# Nanobody substitutions against very short patch repair endonuclease

Target, very short patch repair endonuclease: MADRLTPEQRRLNMSRIRCRDTKPEFAVRRALHSMGFRYRLHVGDLPGRPDLVLPKWRCVVQVHGCFWHGHGCALFRWPATRQEFWREKIAGNVRRDRRNEAELMERGWRLVTVWECALKGRLRLHEDEFRAALAESVRSAQSQCEISSRPEPPPYEA

Starting nanobody, numbered sequentially like the target: QVQLVESGGGLVQAGGSLRLSCAASESTFSDYDMGWFRQAPGPEREFVATISYNGRSTYYRNSVKGRFTISRDNAKNTVYLQMNNMKPEDTAVYYCAAGISYRNVRLEFYVYWGQGTQVTVSS

The two are predicted to dock like this:
């Protein structure tokens, strides 16, 4: 018996797996598609090779992992070993990101950054909050918007 | 490697004002978020104010909000802290730091540090 699950049971199991393991990139694409936004993937001739481009809105959407891109949020943790290497590596990544973002905006693109923490972890946005923030950011007149987790408390109460 | 040098510290009467400056050694200054931190005898170093690399966002410790203003001039590679209505509890060594997050004020997000400047507020 190669498969003991019914088609409906297999579909449900795959849906659960996909929901739990969905990468932020797929969540952003699904949200844009469901709201009727047209986008292109992986346009290689733009600085930083952004994940998504929405030409109608002159807008770039990039999806950043919080660790690799040095986001100071609840998901970020410095590795316990090779601390100098990681500080230099992450700082270099952040500086490169900032230069690429400035160049995109200089070329007339608006930039929306979606941080991993908006979609994962204890402080993640609810799906309806994320969809609303994404639509507002894409339609915004602002040159740069960021979507991240709900606010975390300060590291200490002041 | 960014070298940071603070200036403008000194003695001030309670209710008075001081302006701190921090000059950076190289043009990559505009790539970094900047912060002012302080340390009094006993307690650990604490954040005072931070500003994003492009100058658009700031974040303040609650006890200084409304009295202190952080600003930056990327053309001069300089960050400032205007301190008004100073109180004896503001007495500390003040440090300038360059980092990669203006919102996360944990010290490990700040990569380069100045040597500090003493600020003393007499009652």

All structures and binding effects here are model predictions, and experiments might show otherwise.

## D33W/I100T/F109N

D33W/I100T/F109N was a much poorer predicted binder than the starting design, the first template. In that template, binder D33 formed a salt bridge with target R98, while CDR3 residues I100 and F109 lay against target W78/A91/V94 and G72/F76, respectively. The mutant could not be placed reliably, perhaps because it gave up a charge pair and two hydrophobic side chains together.

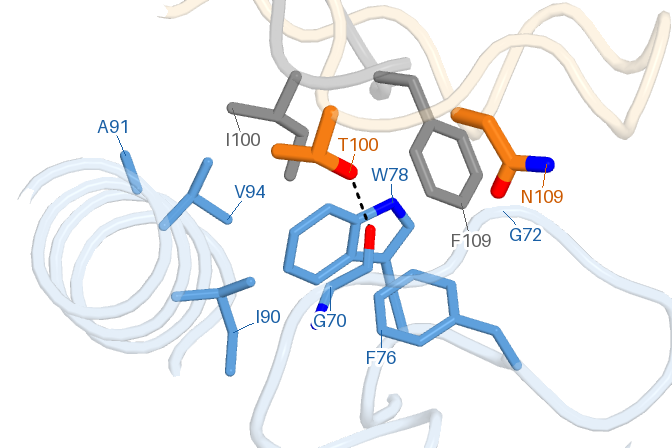
I100T and F109N near target F76, W78 and V94, with old side chains gray, new ones orange and target residues blue. The close-ups each come from a single predicted structure, whose polar contacts are dashed; the text follows the consensus of the predictions, so the two can differ.

## S101T/F109P/Y110R

The CDR3 substitutions S101T/F109P/Y110R were expected to hurt badly, and no dependable pose emerged. Binder S101 and Y110 had only grazed target G72 and R87, so losing the F109 ring was a plausible, though unisolated, cause.

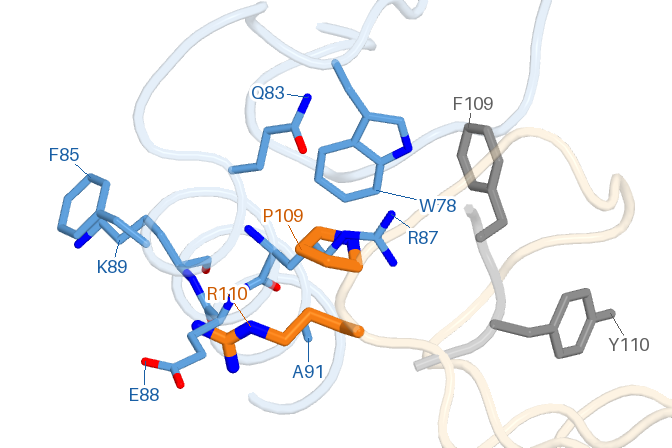
F109P and Y110R laid onto the template's pose, near target W78, F85 and R87.

## D31Y/I100F/V105G

D31Y/I100F/V105G gave a better predicted binder and became the template. Binder F100 kept the isoleucine's contacts and added target G70 and I90, suggesting that the ring filled this hydrophobic patch more fully. In CDR1, Y31 traded a salt bridge with target R99 for packing against R98 and R99. Binder position 105 made no lasting contact either way.

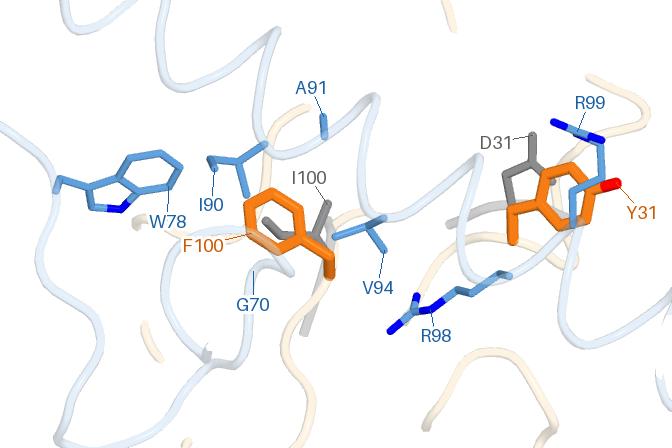
I100F and D31Y with target W78, I90, V94, R98 and R99.

## Y31V/Y32E/N54Y

Y31V/Y32E/N54Y was expected to hurt and was dropped. Binder E32 gained a salt bridge with target R95, but V31 no longer reached R99, and in CDR2, Y54 lost the asparagine's hydrogen bond to target Q144. These losses may have outweighed the new charge pair.

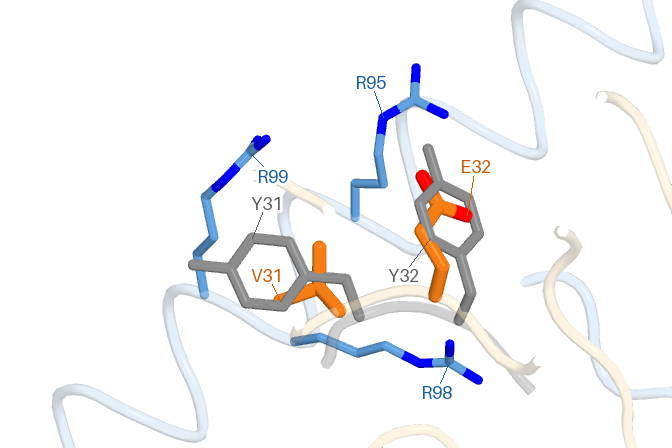
Y31V and Y32E beside target R95, R98 and R99.

## Y31V/Y102T/F109Y/V111P

A better predicted binder came from Y31V/Y102T/F109Y/V111P, which took over as the template. The pose shifted, and binder Y109 kept its ring against target G72 and F76 while hydrogen bonding to E152 and the C73 backbone, plausibly a benefit of the added hydroxyl. Binder P111 reached target W78 as well as R87, V31 rested on V94 and R95, and T102 stayed clear. The salt bridge from binder D33 to target R98 disappeared.

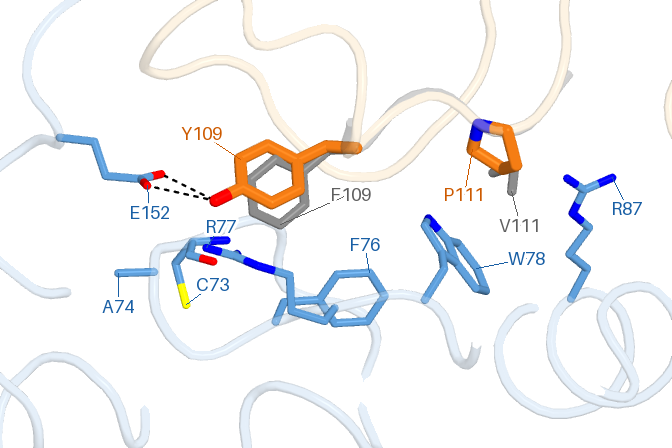
F109Y and V111P near target C73, F76, W78, R87 and E152, with the old binder laid onto the new pose.

## D33Y/S101N/G105A

D33Y/S101N/G105A left predicted binding about the same, so the template stayed. Whereas binder S101 had simply rested on target G72, N101 hydrogen bonded to R98 and the backbone of H69, G70 and G72, and lay against H71 and W115. Binder Y33 only brushed the target, and A105 made no steady contact. Lost hydrogen bonds from binder F100 and R103 may have offset the gains.

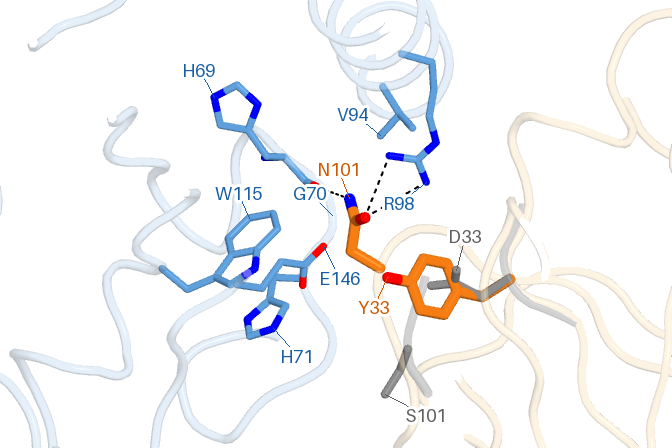
S101N and D33Y near target H69, H71, R98, W115 and E146, with the old binder laid onto the new pose.

## F100W/R103T/R106Y

F100W/R103T/R106Y, all in CDR3, made a far poorer predicted binder. Binder W100 kept the phenylalanine's contacts and added target A91. However, T103 lost the arginine's hold on target S148, S149 and P151, and Y106 could not form a salt bridge with E152. Removing both arginines probably mattered, though the bulkier tryptophan may also have contributed.

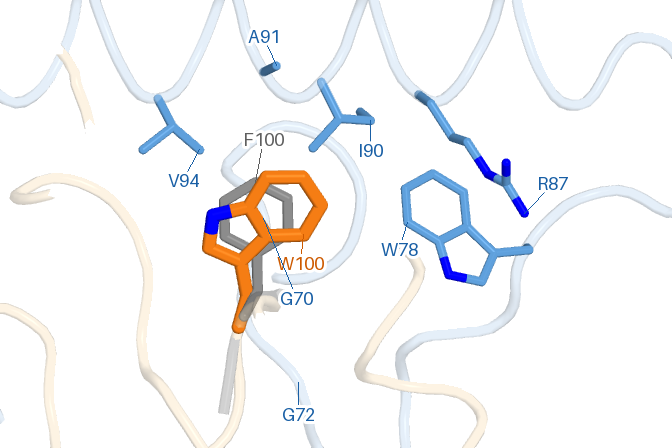
F100W among target G70, W78, I90, A91 and V94.

## S30D/F100I/S101L/P111V

S30D/F100I/S101L/P111V was expected to hurt severely and yielded no reliable pose. It undid two carried substitutions, F100 and P111, that both touched target W78, and put a bulky leucine where binder S101 had met target G72. Either change could have spoiled the fit, while binder S30 had had no steady partner.

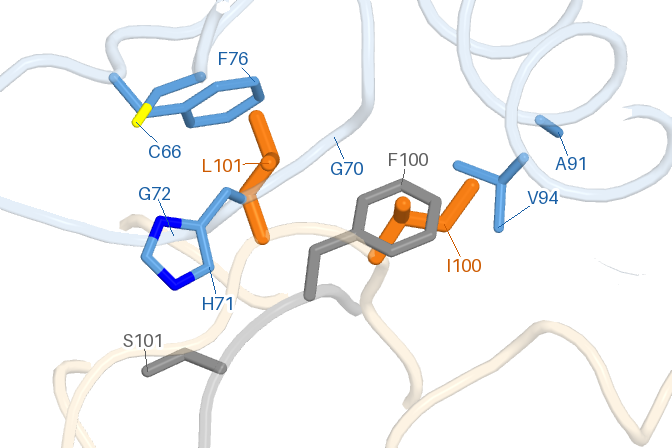
F100I and S101L laid onto the template's pose, near target G70, H71, G72 and V94.

## S30I/F100W/E108R/Y109G

The S30I/F100W/E108R/Y109G mutant was a much poorer predicted binder. Binder G109 lost the tyrosine's packing and hydrogen bonds, a likely cost even though R108 picked up target E152 and the C73 backbone. Binder W100 exchanged target G70 for A91, and I30 only skimmed R98.

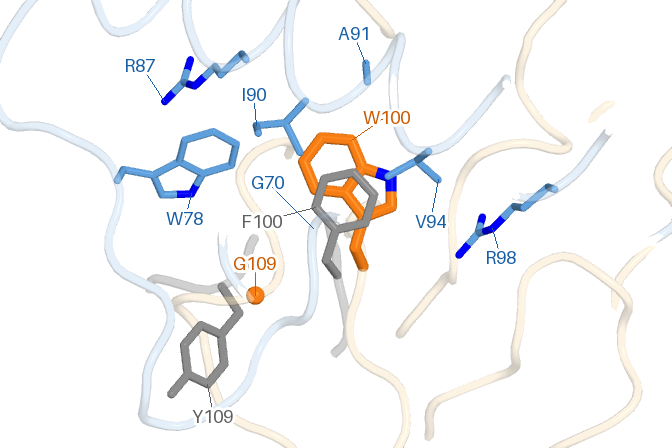
F100W and Y109G, with target G70, W78, I90, A91 and V94.

## S27R/S30N/Y53T

S27R/S30N/Y53T was expected to hurt greatly, and the complex could not be modelled with confidence. Of the three binder residues replaced, only Y53 in CDR2 had held a steady contact, against target R98. Losing that ring may have mattered, as may adding positive charge in CDR1, which faced target arginines.

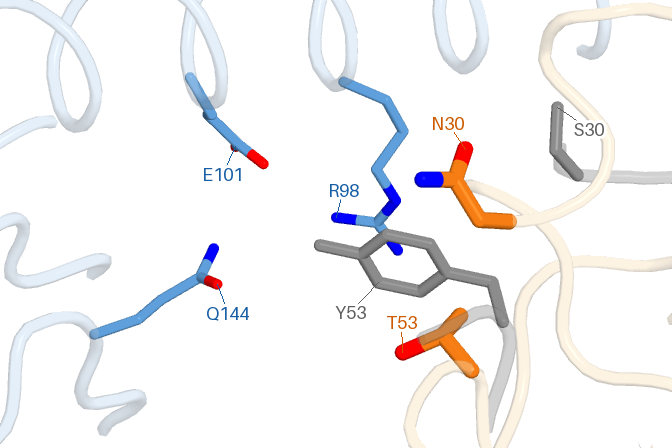
Y53T and S30N near target R98, E101 and Q144.

## Y32W/S101D/N104R/Y109Q

With Y32W/S101D/N104R/Y109Q, the nanobody was a poorer predicted binder. Binder W32 gained packing on target W78 and A91, and R104 turned a hydrogen bond with E152 into a salt bridge. Yet D101 scarcely touched target G72, and Q109 replaced all the tyrosine's contacts with a backbone hydrogen bond to W78. This again suggested that position 109 needed a ring.

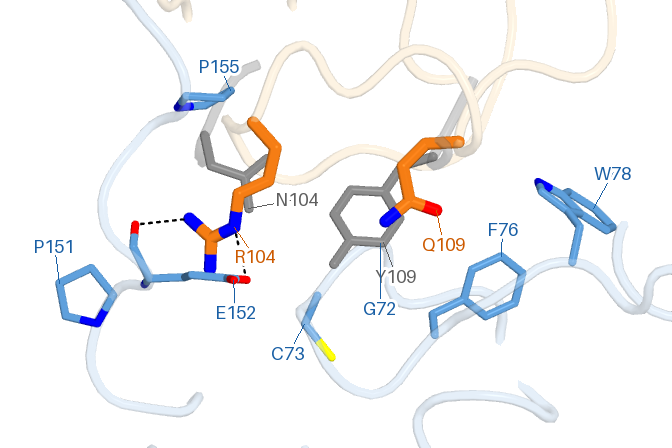
Y109Q and N104R near target G72, C73, F76, W78 and E152.

## T28D/D33Y/S101N

T28D/D33Y/S101N was expected to help and became the template. In CDR1, binder D28 formed a salt bridge with target R95, where threonine had made no steady contact. Binder N101 again bonded to target R98 and the H69–G72 loop, while Y33 stayed peripheral. D33Y/S101N had brought no gain on the same template alongside G105A, so D28 was the likeliest source of the difference.

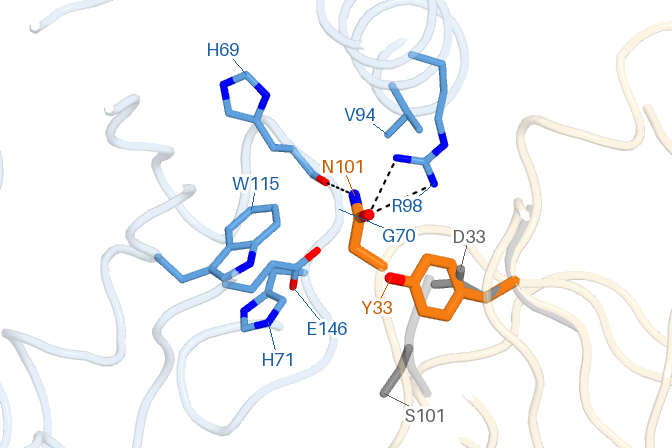
S101N and D33Y beside target H69, G70, H71, R98 and W115, with the old binder laid onto the new pose.

## M34L/G105A/L107P

Predicted binding hardly changed with M34L/G105A/L107P, which was not kept. Binder positions 34 and 107 had no steady target partner before or after, and either residue at 105 merely grazed target P155, consistent with the small effect.

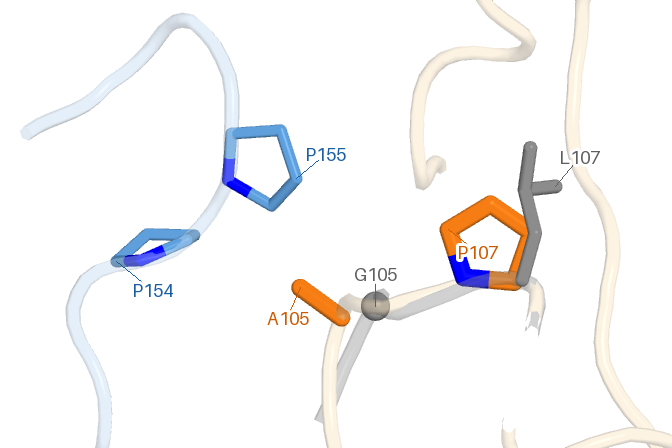
G105A and L107P near target P154 and P155.

## Y33D/Y59T/R106K

Y33D/Y59T/R106K was about as good a predicted binder as the template, which was retained. Binder D33 restored the salt bridge with target R98, and T59 gave up only a faint touch on P154. Binder K106 lost the hydrogen bond to the target P153 backbone but kept the salt bridge with E152, suggesting that either positive side chain could serve.

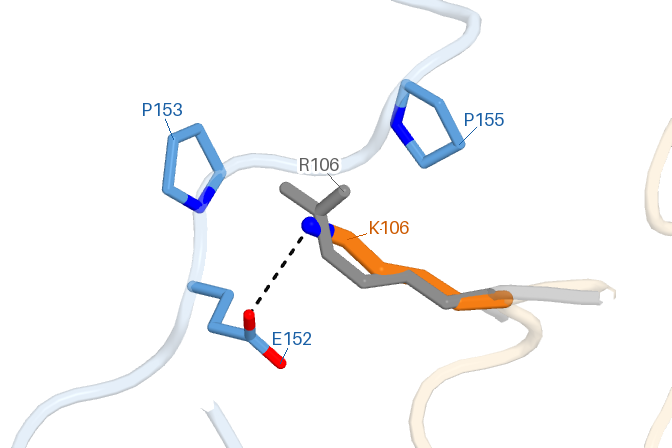
R106K beside target E152, P153 and P155.

## F100Y/P111W/Y112L

F100Y/P111W/Y112L was expected to hurt and was set aside. Binder Y100 reproduced the phenylalanine's contacts, but W111 and L112 both lost hold of target R87, and neighbouring Y109 left F76. The cost therefore seemed to lie toward the end of CDR3, although the new hydroxyl at 100 was not tested alone.

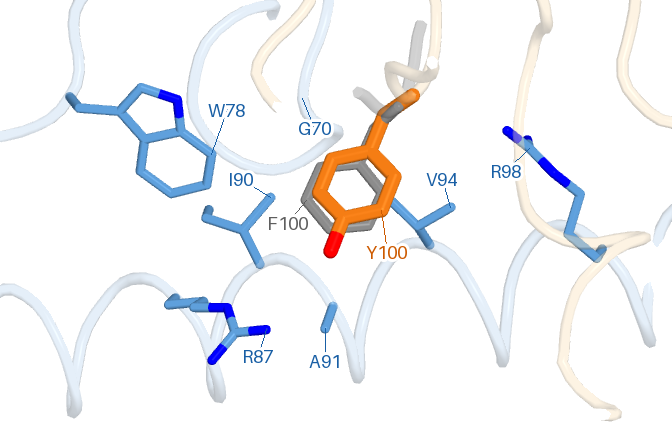
F100Y among target W78, I90, A91, V94 and R98.

## The final design

The best design was the T28D/D33Y/S101N mutant, a far better predicted binder than the start, with a confidently modelled interface. Altogether it carried T28D/D31V/D33Y/I100F/S101N/Y102T/V105G/F109Y/V111P.

Final sequence: QVQLVESGGGLVQAGGSLRLSCAASESDFSVYYMGWFRQAPGPEREFVATISYNGRSTYYRNSVKGRFTISRDNAKNTVYLQMNNMKPEDTAVYYCAAGFNTRNGRLEYYPYWGQGTQVTVSS

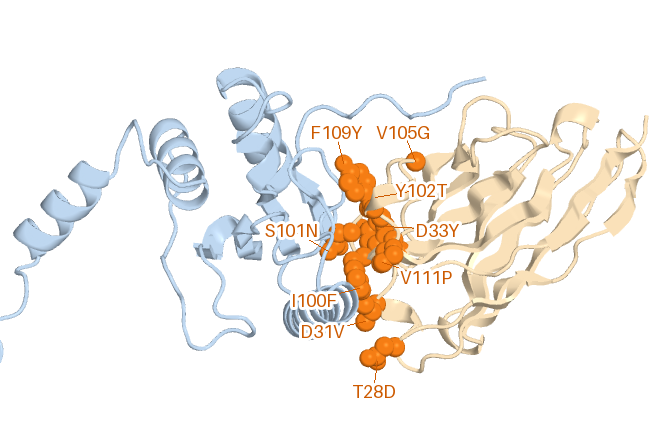
The whole final complex, with the target pale blue, the binder pale orange and side chains that differ from the start as orange spheres.

## What the target wants

The predictions favored an interface carried mainly by CDR3, though substitutions came in groups and individual roles remain inferences. Phenylalanine suited binder position 100, on the hydrophobic patch of target W78, I90, A91 and V94. Tyrosine at 109 combined packing on target F76 with hydrogen bonds to C73 and E152. Position 106 favored a positive side chain for target E152, and P111 and Y112 covered target R87. Asparagine at 101 bonded to the target H69–G72 loop, without a clear benefit of its own.

Outside CDR3, the models favored an acidic residue at binder position 28 for target R95, valine at 31 against V94 and R95, and tyrosine at 53 against R98.

The changes to avoid were those found only in poorer predicted binders: losing the ring at 53, 109 or 112, replacing F100, or removing the positive charges at 103 and 106 together. New salt bridges did not reliably help, especially when established contacts were lost alongside them.